# Nanobody variants against a heme-degrading monooxygenase

The target is the heme-degrading monooxygenase of Halalkalibacterium halodurans: MVIVTNTSKITKGNGEKLIERFNKVGKVEFMEGFLGLEVLLTENTKDFDEVTVVTRWNTKDDFKNWTKSSAFRDAHSKREVPEYILENKISFYEVKVVRGPLTAAEAGNDSQAQAQ

The starting binder is a 126-residue nanobody (VHH): QVQLVESGGGLVQAGGSLRLSCAASGLISRIQTMAWFRRAPGKEREFVAAIILEVDITYYADSVKGRFTISRDHAKNTVSLQMNSLRPEDTAVYYCAASTRVLFPFQTNPVNYDYWGQGTRVTVSA

This is the structural model for those sequences.
């Protein structure tokens, strides 16, 4: 599993404009290997707003296939970048460890194993 | 304050190959996207290829897919365009361009690029 982030520095007070663009289901939700999308607002910035779009994928190739897809191309060809986006950076993360929530019964199994 | 310098243009027969290079200097650590555009006589600039530097994701205009390859050399801070199977319609001035933003939805519009080279001429004879 990989996580891809796109972190944008945005003119102060305009972070919500980028966030609003993600309040709708897009074509990316139907792509092979897509696992989810979150939009993050960084807290306590002073001179800029900072927004990170996080996508999760089964593989890095699944992300790359999306960027080459007609879904991607149809949405984006010939548009200008919004003026409020000053800089951005994309990063790739390989997910090494995942831990999910447990019920009390599930946690009890672990405690029983350690008690021996 | 980024400077871009293209090289590798010239005259070539149809079916031949050329390799263009773009050397970047200055505050290059902020550059996230680099691209090639071209302008044929009497036409507007058109998108050729782009690369997102941190992830090496590439994009091509339909007219050059399978013939042109954009790549980069981290050690030399250069981006190259390998042009194979050249055609007379590939004749143009080729420009290197760069942006401080990841342009993967917006890579084909020249207004989104902050820095431009002087251009290098490619002529493909019949």
């Amino acid at each position: 599993m990989v996580i891809v982030t796109n972190t944008s520095k945005i003119t102060k007070g305009n972070g919500e404009k980028l966030i609003e663009r993600f309040n709708k289901v897009g074509k990316v939700e139907f792509m092979e290997g897509f696992l989810g999308l979150e939009v993050l607002l960084t807290e306590n910035t002073k001179d800029f707003d900072e927004v990170t779009v996080v996508t999760r994928w089964n593989t890095k190739d699944d992300f790359k296939n999306w960027t080459k897809s007609s879904a991607f191309r149809d949405a984006h060809s010939k548009r200008e970048v919004p003026e409020y986006i000053l800089e951005n950076k994309i990063s790739f993360y390989e997910v090494k460890v995942v831990r999910g929530p447990l019920t009390a019964a599930e946690a009890g199994n672990d405690s029983q194993a350690q008690a021996q | 304050q980024v400077q871009l310098v293209e090289s590798g243009g010239g005259l070539v027969q149809a079916g031949g190959s050329l390799r263009l290079s773009c050397a970047a200097s200055g505050l290059i650590s902020r550059i996230q996207t680099m691209a090639w555009f071209r302008r044929a006589p009497g036409k507007e600039r058109e998108f050729v290829a782009a690369i997102i530097l941190e992830v090496d994701i590439t994009y091509y205009a339909d007219s050059v897919k399978g013939r042109f390859t954009i790549s980069r050399d981290h050690a030399k801070n250069t981006v190259s365009l390998q042009m194979n199977s050249l055609r007379p319609e590939d004749t143009a001035v080729y420009y290197c361009a760069a942006s401080t933003r990841v342009l993967f939805p917006f890579q084909t519009n020249p207004v989104n690029y902050d820095y431009w080279g002087q251009g290098t001429r490619v002529t493909v004879s019949a």

The site on the target has a helical side, including F63, K64, T67, F72 and H76, then a loop through K78 to I85, and a strand carrying L86 to F92. The nanobody's CDR2 lies against the helical side and the far end of the strand, while CDR3 reaches all three parts. Numbering is sequential along each chain and follows no antibody scheme.

All structures and outcomes here come from a predictive model, and real binding may differ. Each trial is compared with the reference, the best design so far, which is initially the starting nanobody.

## Trial 1: Q32E/V102Y/F106Q

Binder Q32 rests on target K89, V102 lies along N88 to I90 with a backbone hydrogen bond to N88, and F106 covers the loop from R79 to P82. Once Q32E/V102Y/F106Q is made, the binder is predicted to grip more loosely than the reference. No reliable pose emerges, so the loss cannot be traced to a particular contact.

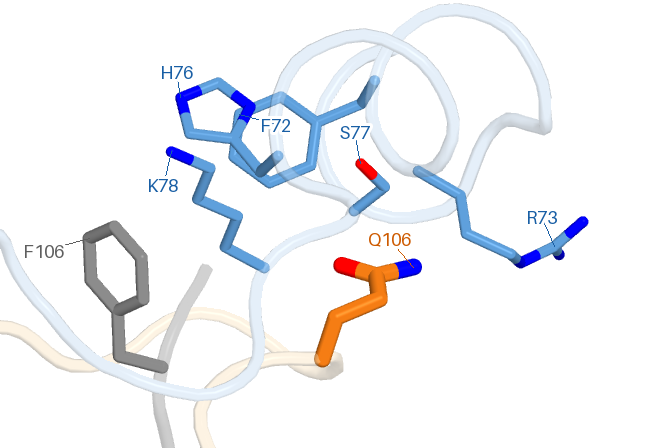
F106Q with the old binder superposed on the new pose, the old side chain gray, the new one orange, and target F72, R73 and H76 to K78 blue. Throughout, dashed lines are the polar contacts of just the one model drawn; the description keeps to bonds found in a majority of the models.

## Trial 2: T100S/N109Q/N112D

In CDR3, T100 grazes the target strand, while N109 hydrogen-bonds to the backbone of K78, and N112 to that of R79 and V81. The T100S/N109Q/N112D variant is much like the reference in predicted binding. The pose shifts: the loop bonds disappear and D112 sits near the like charge of target E80, but S100 gains a backbone bond with N88, which may compensate.

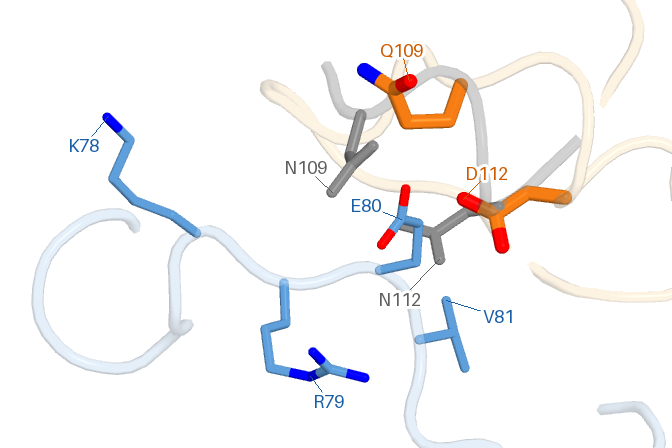
N112D and N109Q beside target K78 to V81.

## Trial 3: E54I/R101H/V102N

Binder E54 touches target K89, R101 meets V81 and bonds to the I85 backbone, and V102 sits on the strand. If E54I/R101H/V102N were made, binding would be expected to suffer. The binder cannot be placed with confidence. A polar asparagine may suit the surface by target I90 poorly, though no mutation is isolated here.

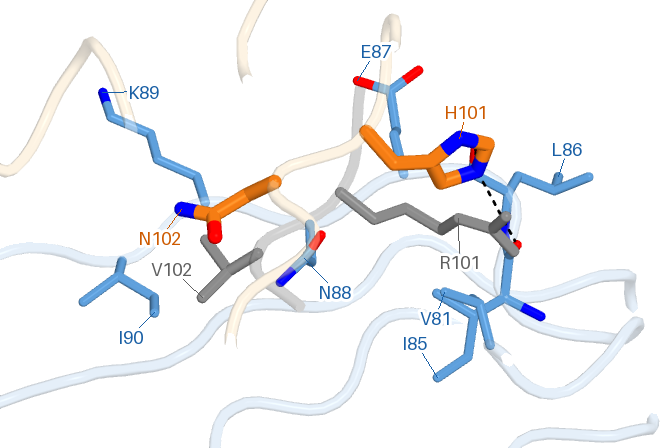
R101H and V102N with target V81 and I85 to I90.

## Trial 4: V111H

Binder V111 leans on E80 in the target loop. The computed verdict on V111H is unchanged binding. Histidine only brushes E80 and some CDR2 contacts lapse, which suggests that the valine's packing contributes little.

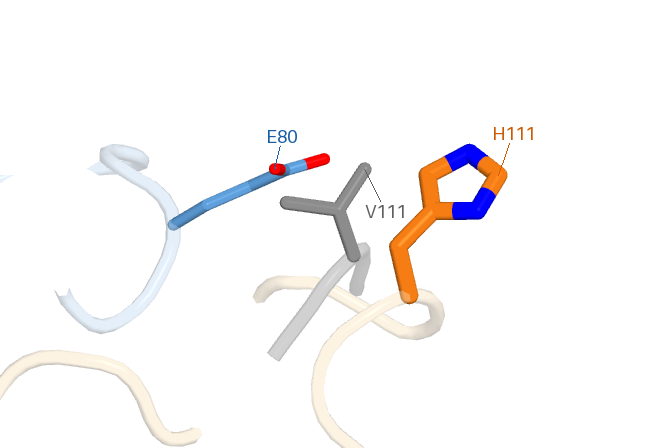
V111H next to target E80.

## Trial 5: P105G

P105, in CDR3, sits against target H76. With P105G, the binder is predicted to grip more tightly, and this becomes the reference. Glycine merely skims target F72, while binder Y59 trades its packing on T67 for a hydrogen bond to that residue's backbone. Removing the proline ring frees the main chain, which may let the neighbouring phenylalanines settle better.

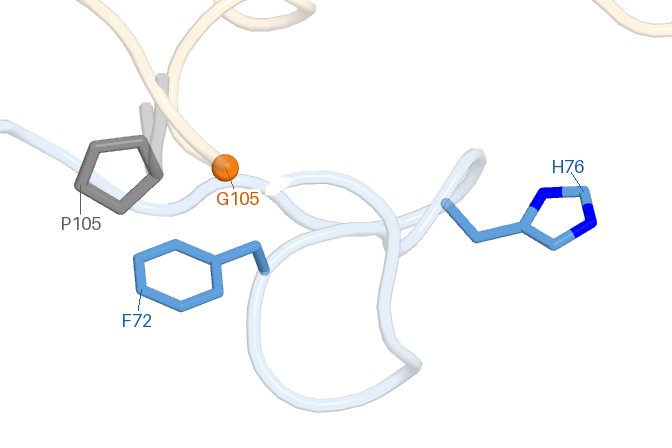
P105G with target F72 and H76.

## Trial 6: F106Y

Binder F106 now lies across target R79, E80 and V81. The F106Y variant is about level with the reference in modelled binding. Tyrosine keeps those contacts and reaches P82, so either aromatic ring appears able to cover this loop.

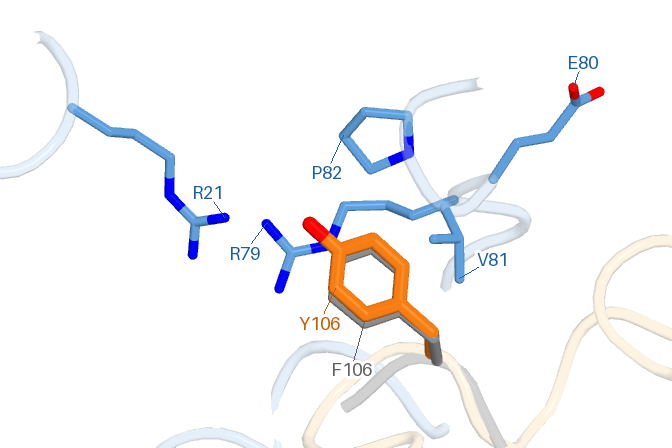
F106Y with target R21 and R79 to P82.

## Trial 7: F104H

Binder F104 occupies a largely hydrophobic patch formed by target F63, T67, F72 and I90. With F104H, the model expects binding to be compromised. Histidine retains only T67, and binder Y59 loses its hydrogen bond. The smaller, more polar ring is probably a poor partner for these nonpolar side chains.

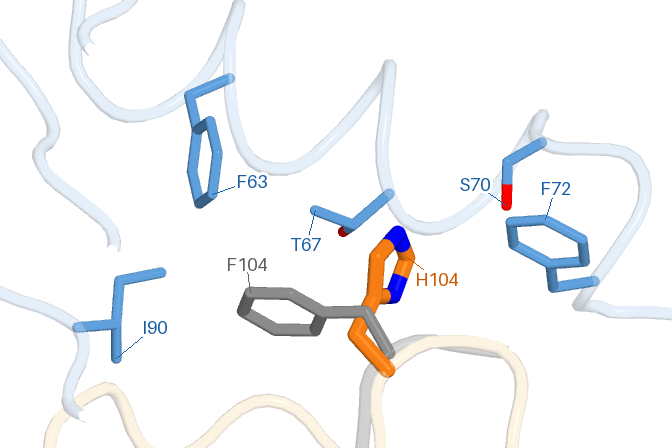
F104H among target F63, T67, S70, F72 and I90.

## Trial 8: F104Q

Glutamine replaces the same ring between target F63, T67, F72 and I90. The predicted verdict on F104Q is greatly reduced binding. No dependable pose remains. The likely difficulty is that burying an amide costs it its water, with little in this patch to repay the loss.

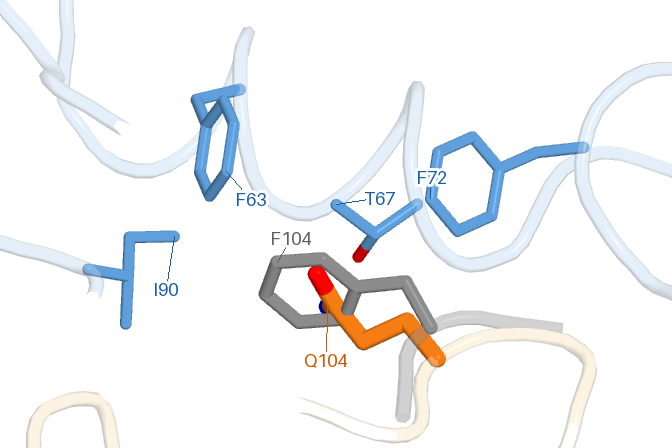
F104Q with target F63, T67, F72 and I90.

## Trial 9: T100G

Binder T100 makes only glancing contact with target L86 to N88. Once T100G is made, the binder is expected to hold about as tightly as the reference. Glycine has no lasting contact, CDR2 packing rearranges, and binder R30 loses a salt bridge to E87. The threonine side chain seems dispensable.

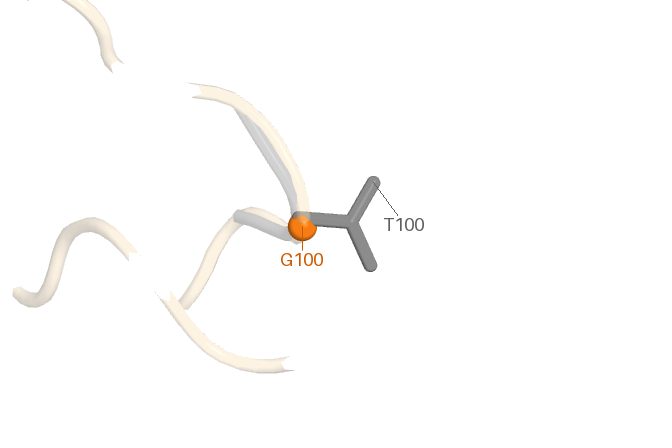
T100G with the old binder superposed on the new pose and no target residue near enough to draw.

## Trial 10: T100R/F104Q/N109S

Binder T100 and N109 now just skirt the target's strand and loop respectively, whereas F104 fills the hydrophobic patch. The T100R/F104Q/N109S variant is predicted to be a far weaker binder than the reference. Its pose is unresolved. F104Q alone gives a large loss too, so it is enough to explain this one.

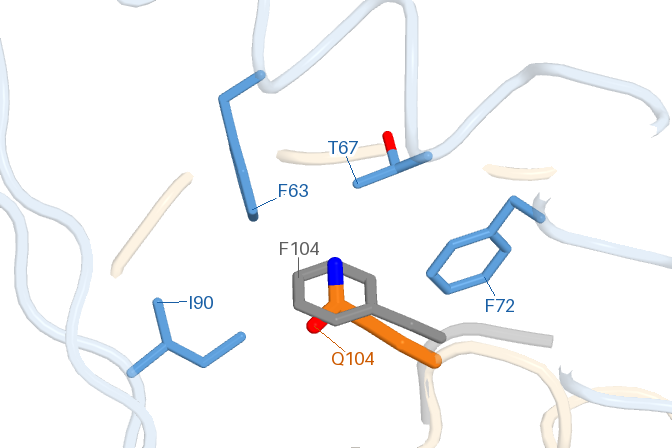
F104Q in the triple variant, with target F63, T67, F72 and I90.

## Trial 11: F106K

The ring of binder F106 covers target R79 to V81. If F106K were made, modelled binding would fall. Lysine follows the same stretch and bonds to the K78 backbone, but binder R101 slips off V81 and I85. A thin, charged chain probably cannot replace the broad face of a ring.

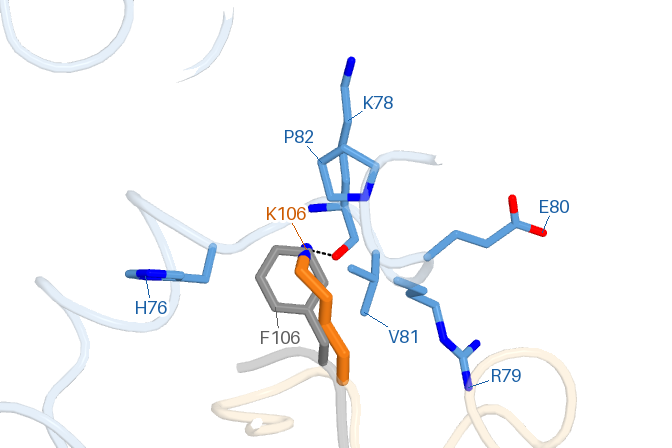
F106K with target H76 and K78 to P82.

## Trial 12: F104M

Methionine takes the place of binder F104 against target F63, T67, F72 and I90. For F104M, the computed verdict is essentially unchanged binding. Methionine reaches all the same residues. Set beside histidine and glutamine, this suggests that the patch needs nonpolar bulk more than aromaticity.

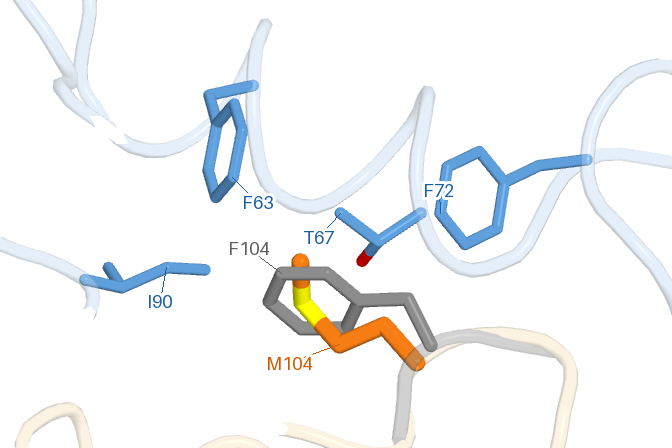
F104M among target F63, T67, F72 and I90.

## Trial 13: V55L/F106N/T108G

Binder V55 touches target I90 and F92, F106 lies on the loop, and T108 has no regular partner. Once V55L/F106N/T108G is made, the predicted grip is probably looser, although the call is uncertain. L55 additionally reaches F63, while N106 gives up the ring's packing for a bond to the R79 backbone. That exchange is a plausible cost, but the mutations are not separated.

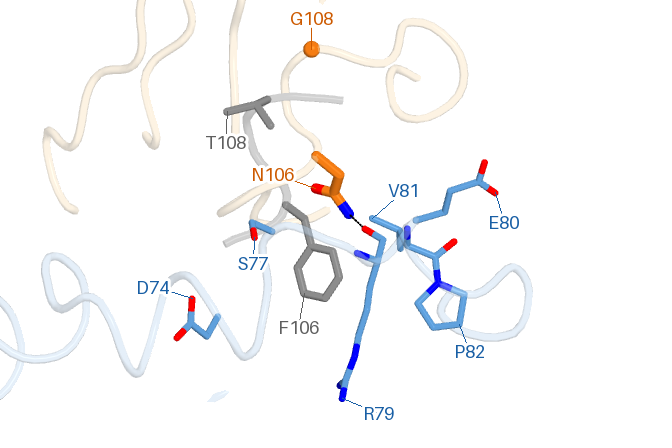
F106N and T108G with target D74, S77 and R79 to P82.

## Trial 14: I57V

I57, in CDR2, rests against target K64. The I57V variant is computed to bind much as the reference does. Valine only grazes K64, T67 and K68, but binder V55 picks up F63 and a backbone bond to K64, perhaps making up for the missing methyl group.

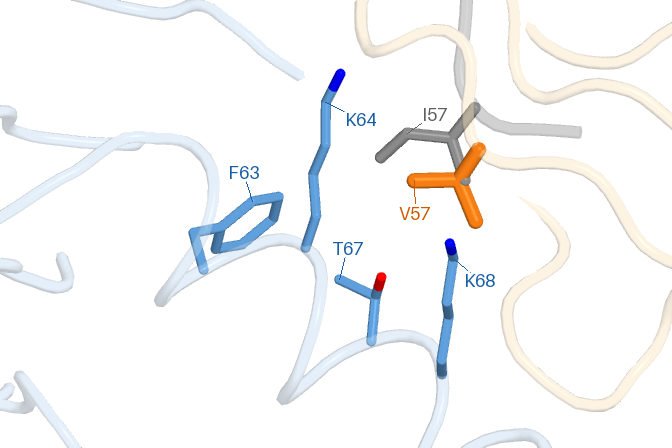
I57V beside target F63, K64, T67 and K68.

## Trial 15: E54I/Y59S/N112K

Binder E54 scarcely reaches target I90, while Y59 bonds to the backbone of T67, and N112 to that of R79 and V81. With E54I/Y59S/N112K, binding is predicted to be severely compromised. There is no trustworthy pose. Disturbing the helix and loop contacts together may be too much, but the blame cannot be divided.

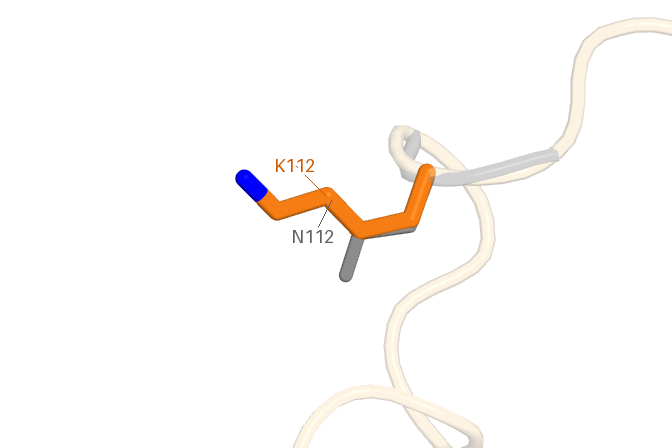
N112K with the old binder superposed on the new pose and no target residue within drawing range.

## Trial 16: I57D

Aspartate replaces binder I57 where it meets target K64. The modelled verdict on I57D is reduced binding. D57 forms a salt bridge with target K68, while Y59 loses its bond to T67 and turns to R73. The ion pair presumably does not repay the cost of putting a charge where isoleucine or valine serves.

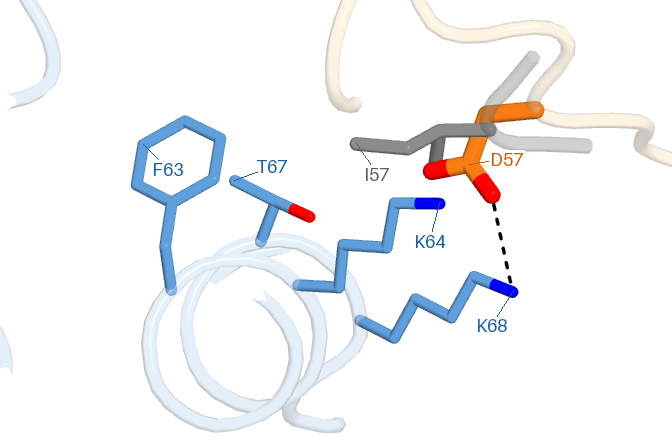
I57D with target F63, K64, T67 and K68.

## Trial 17: I57D/V102Y/T108R

Binder I57 touches target K64, V102 sits along N88 to I90, and T108 makes no persistent contact. Once I57D/V102Y/T108R is made, the binder is expected to grip far more loosely than the reference. The model settles on no clear pose. I57D is already unfavourable alone, and tyrosine may also crowd the strand, though V102Y is never tested by itself.

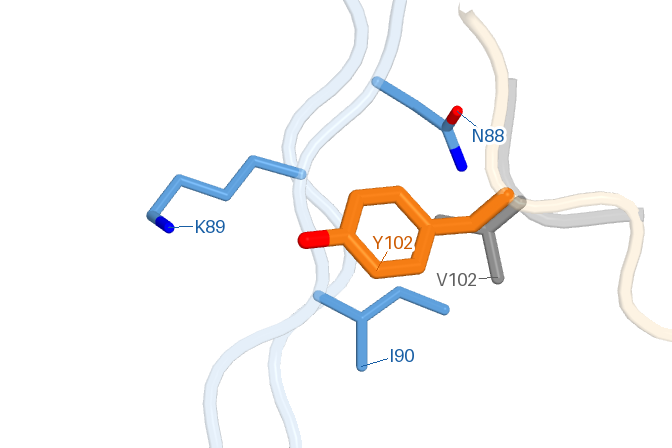
V102Y with target N88, K89 and I90.

## Trial 18: R101F

Binder R101 stretches over target V81, I85, L86 and E87. The R101F variant is predicted to be a stronger binder and becomes the reference, retaining P105G. Phenylalanine contacts the same residues, and binder Q32 gains a hydrogen bond to the N88 backbone. This mostly nonpolar surface probably suits a ring better than a charged guanidinium.

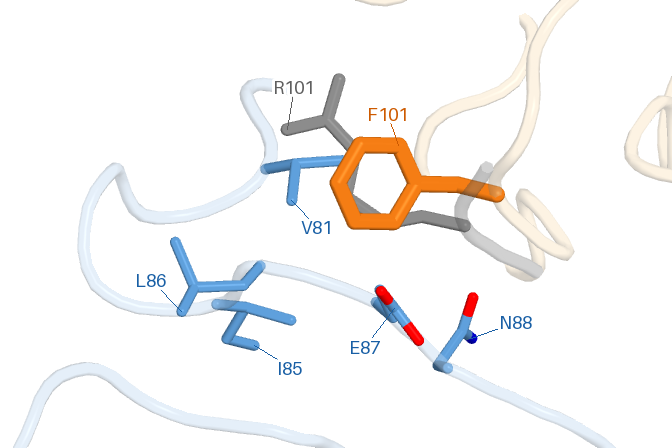
R101F against target V81 and I85 to N88.

## Trial 19: F104L/F106Y/Q107Y

Binder F104 fills the hydrophobic patch, F106 now spans target H76 and R79 to P82, and Q107 has no stable contact. If F104L/F106Y/Q107Y is made, predicted binding improves, so all three mutations are kept. L104 retains only F72, Y106 preserves the ring's contacts and adds a hydrogen bond to R21, and Y107 brushes R73. The new bond may help, but F106Y alone is neutral in an earlier background, so no single mutation can take the credit.

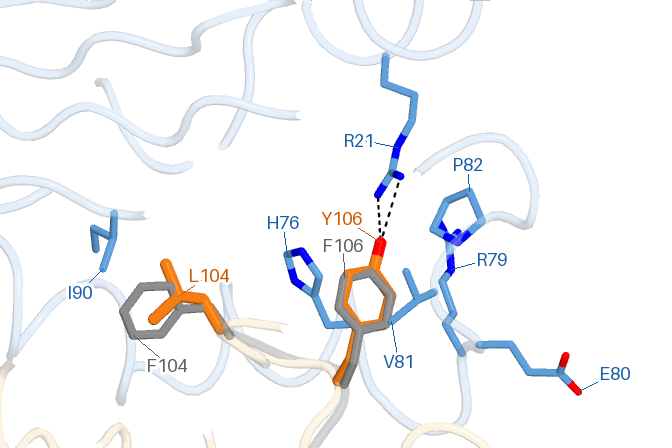
F106Y and F104L with target R21, H76, R79 to P82 and I90.

## The design carrying R101F/F104L/P105G/F106Y/Q107Y

The best design overall is: QVQLVESGGGLVQAGGSLRLSCAASGLISRIQTMAWFRRAPGKEREFVAAIILEVDITYYADSVKGRFTISRDHAKNTVSLQMNSLRPEDTAVYYCAASTFVLLGYYTNPVNYDYWGQGTRVTVSA

Its predicted binding is far better than that of the starting nanobody, and its interface is modelled with moderate confidence.

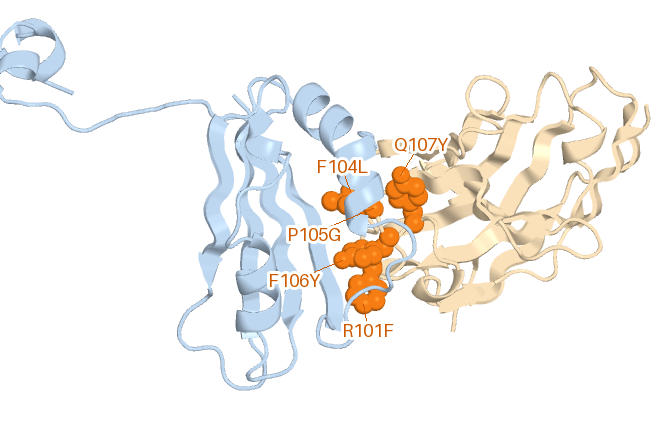
The whole final complex, with the target pale blue, the binder pale orange and side chains that differ from the start as orange spheres.

## What this target wants from a binder

The predictions favour a largely hydrophobic CDR3. They prefer phenylalanine to arginine at binder position 101, over target V81 and I85 to E87, and an aromatic ring at 106, across R79 to P82. Position 104, by target F72, calls for a nonpolar side chain: phenylalanine and methionine are comparable, and leucine serves in the final combination. Glycine is preferred to proline at 105.

Around this core, the best design keeps binder V102 bonded to the strand at N88, N112 to the loop backbone and Y59 to T67, although these positions are only varied alongside others. Isoleucine or valine suits 57, near target K64, while 100 and 111 tolerate the single changes tried.

The predictions argue against polar or charged replacements at binder positions 57, 104 and 106, and more tentatively against a bulky or polar residue at 102. At 57 and 106, a new salt bridge or hydrogen bond does not appear to make up for the nonpolar side chain it displaces.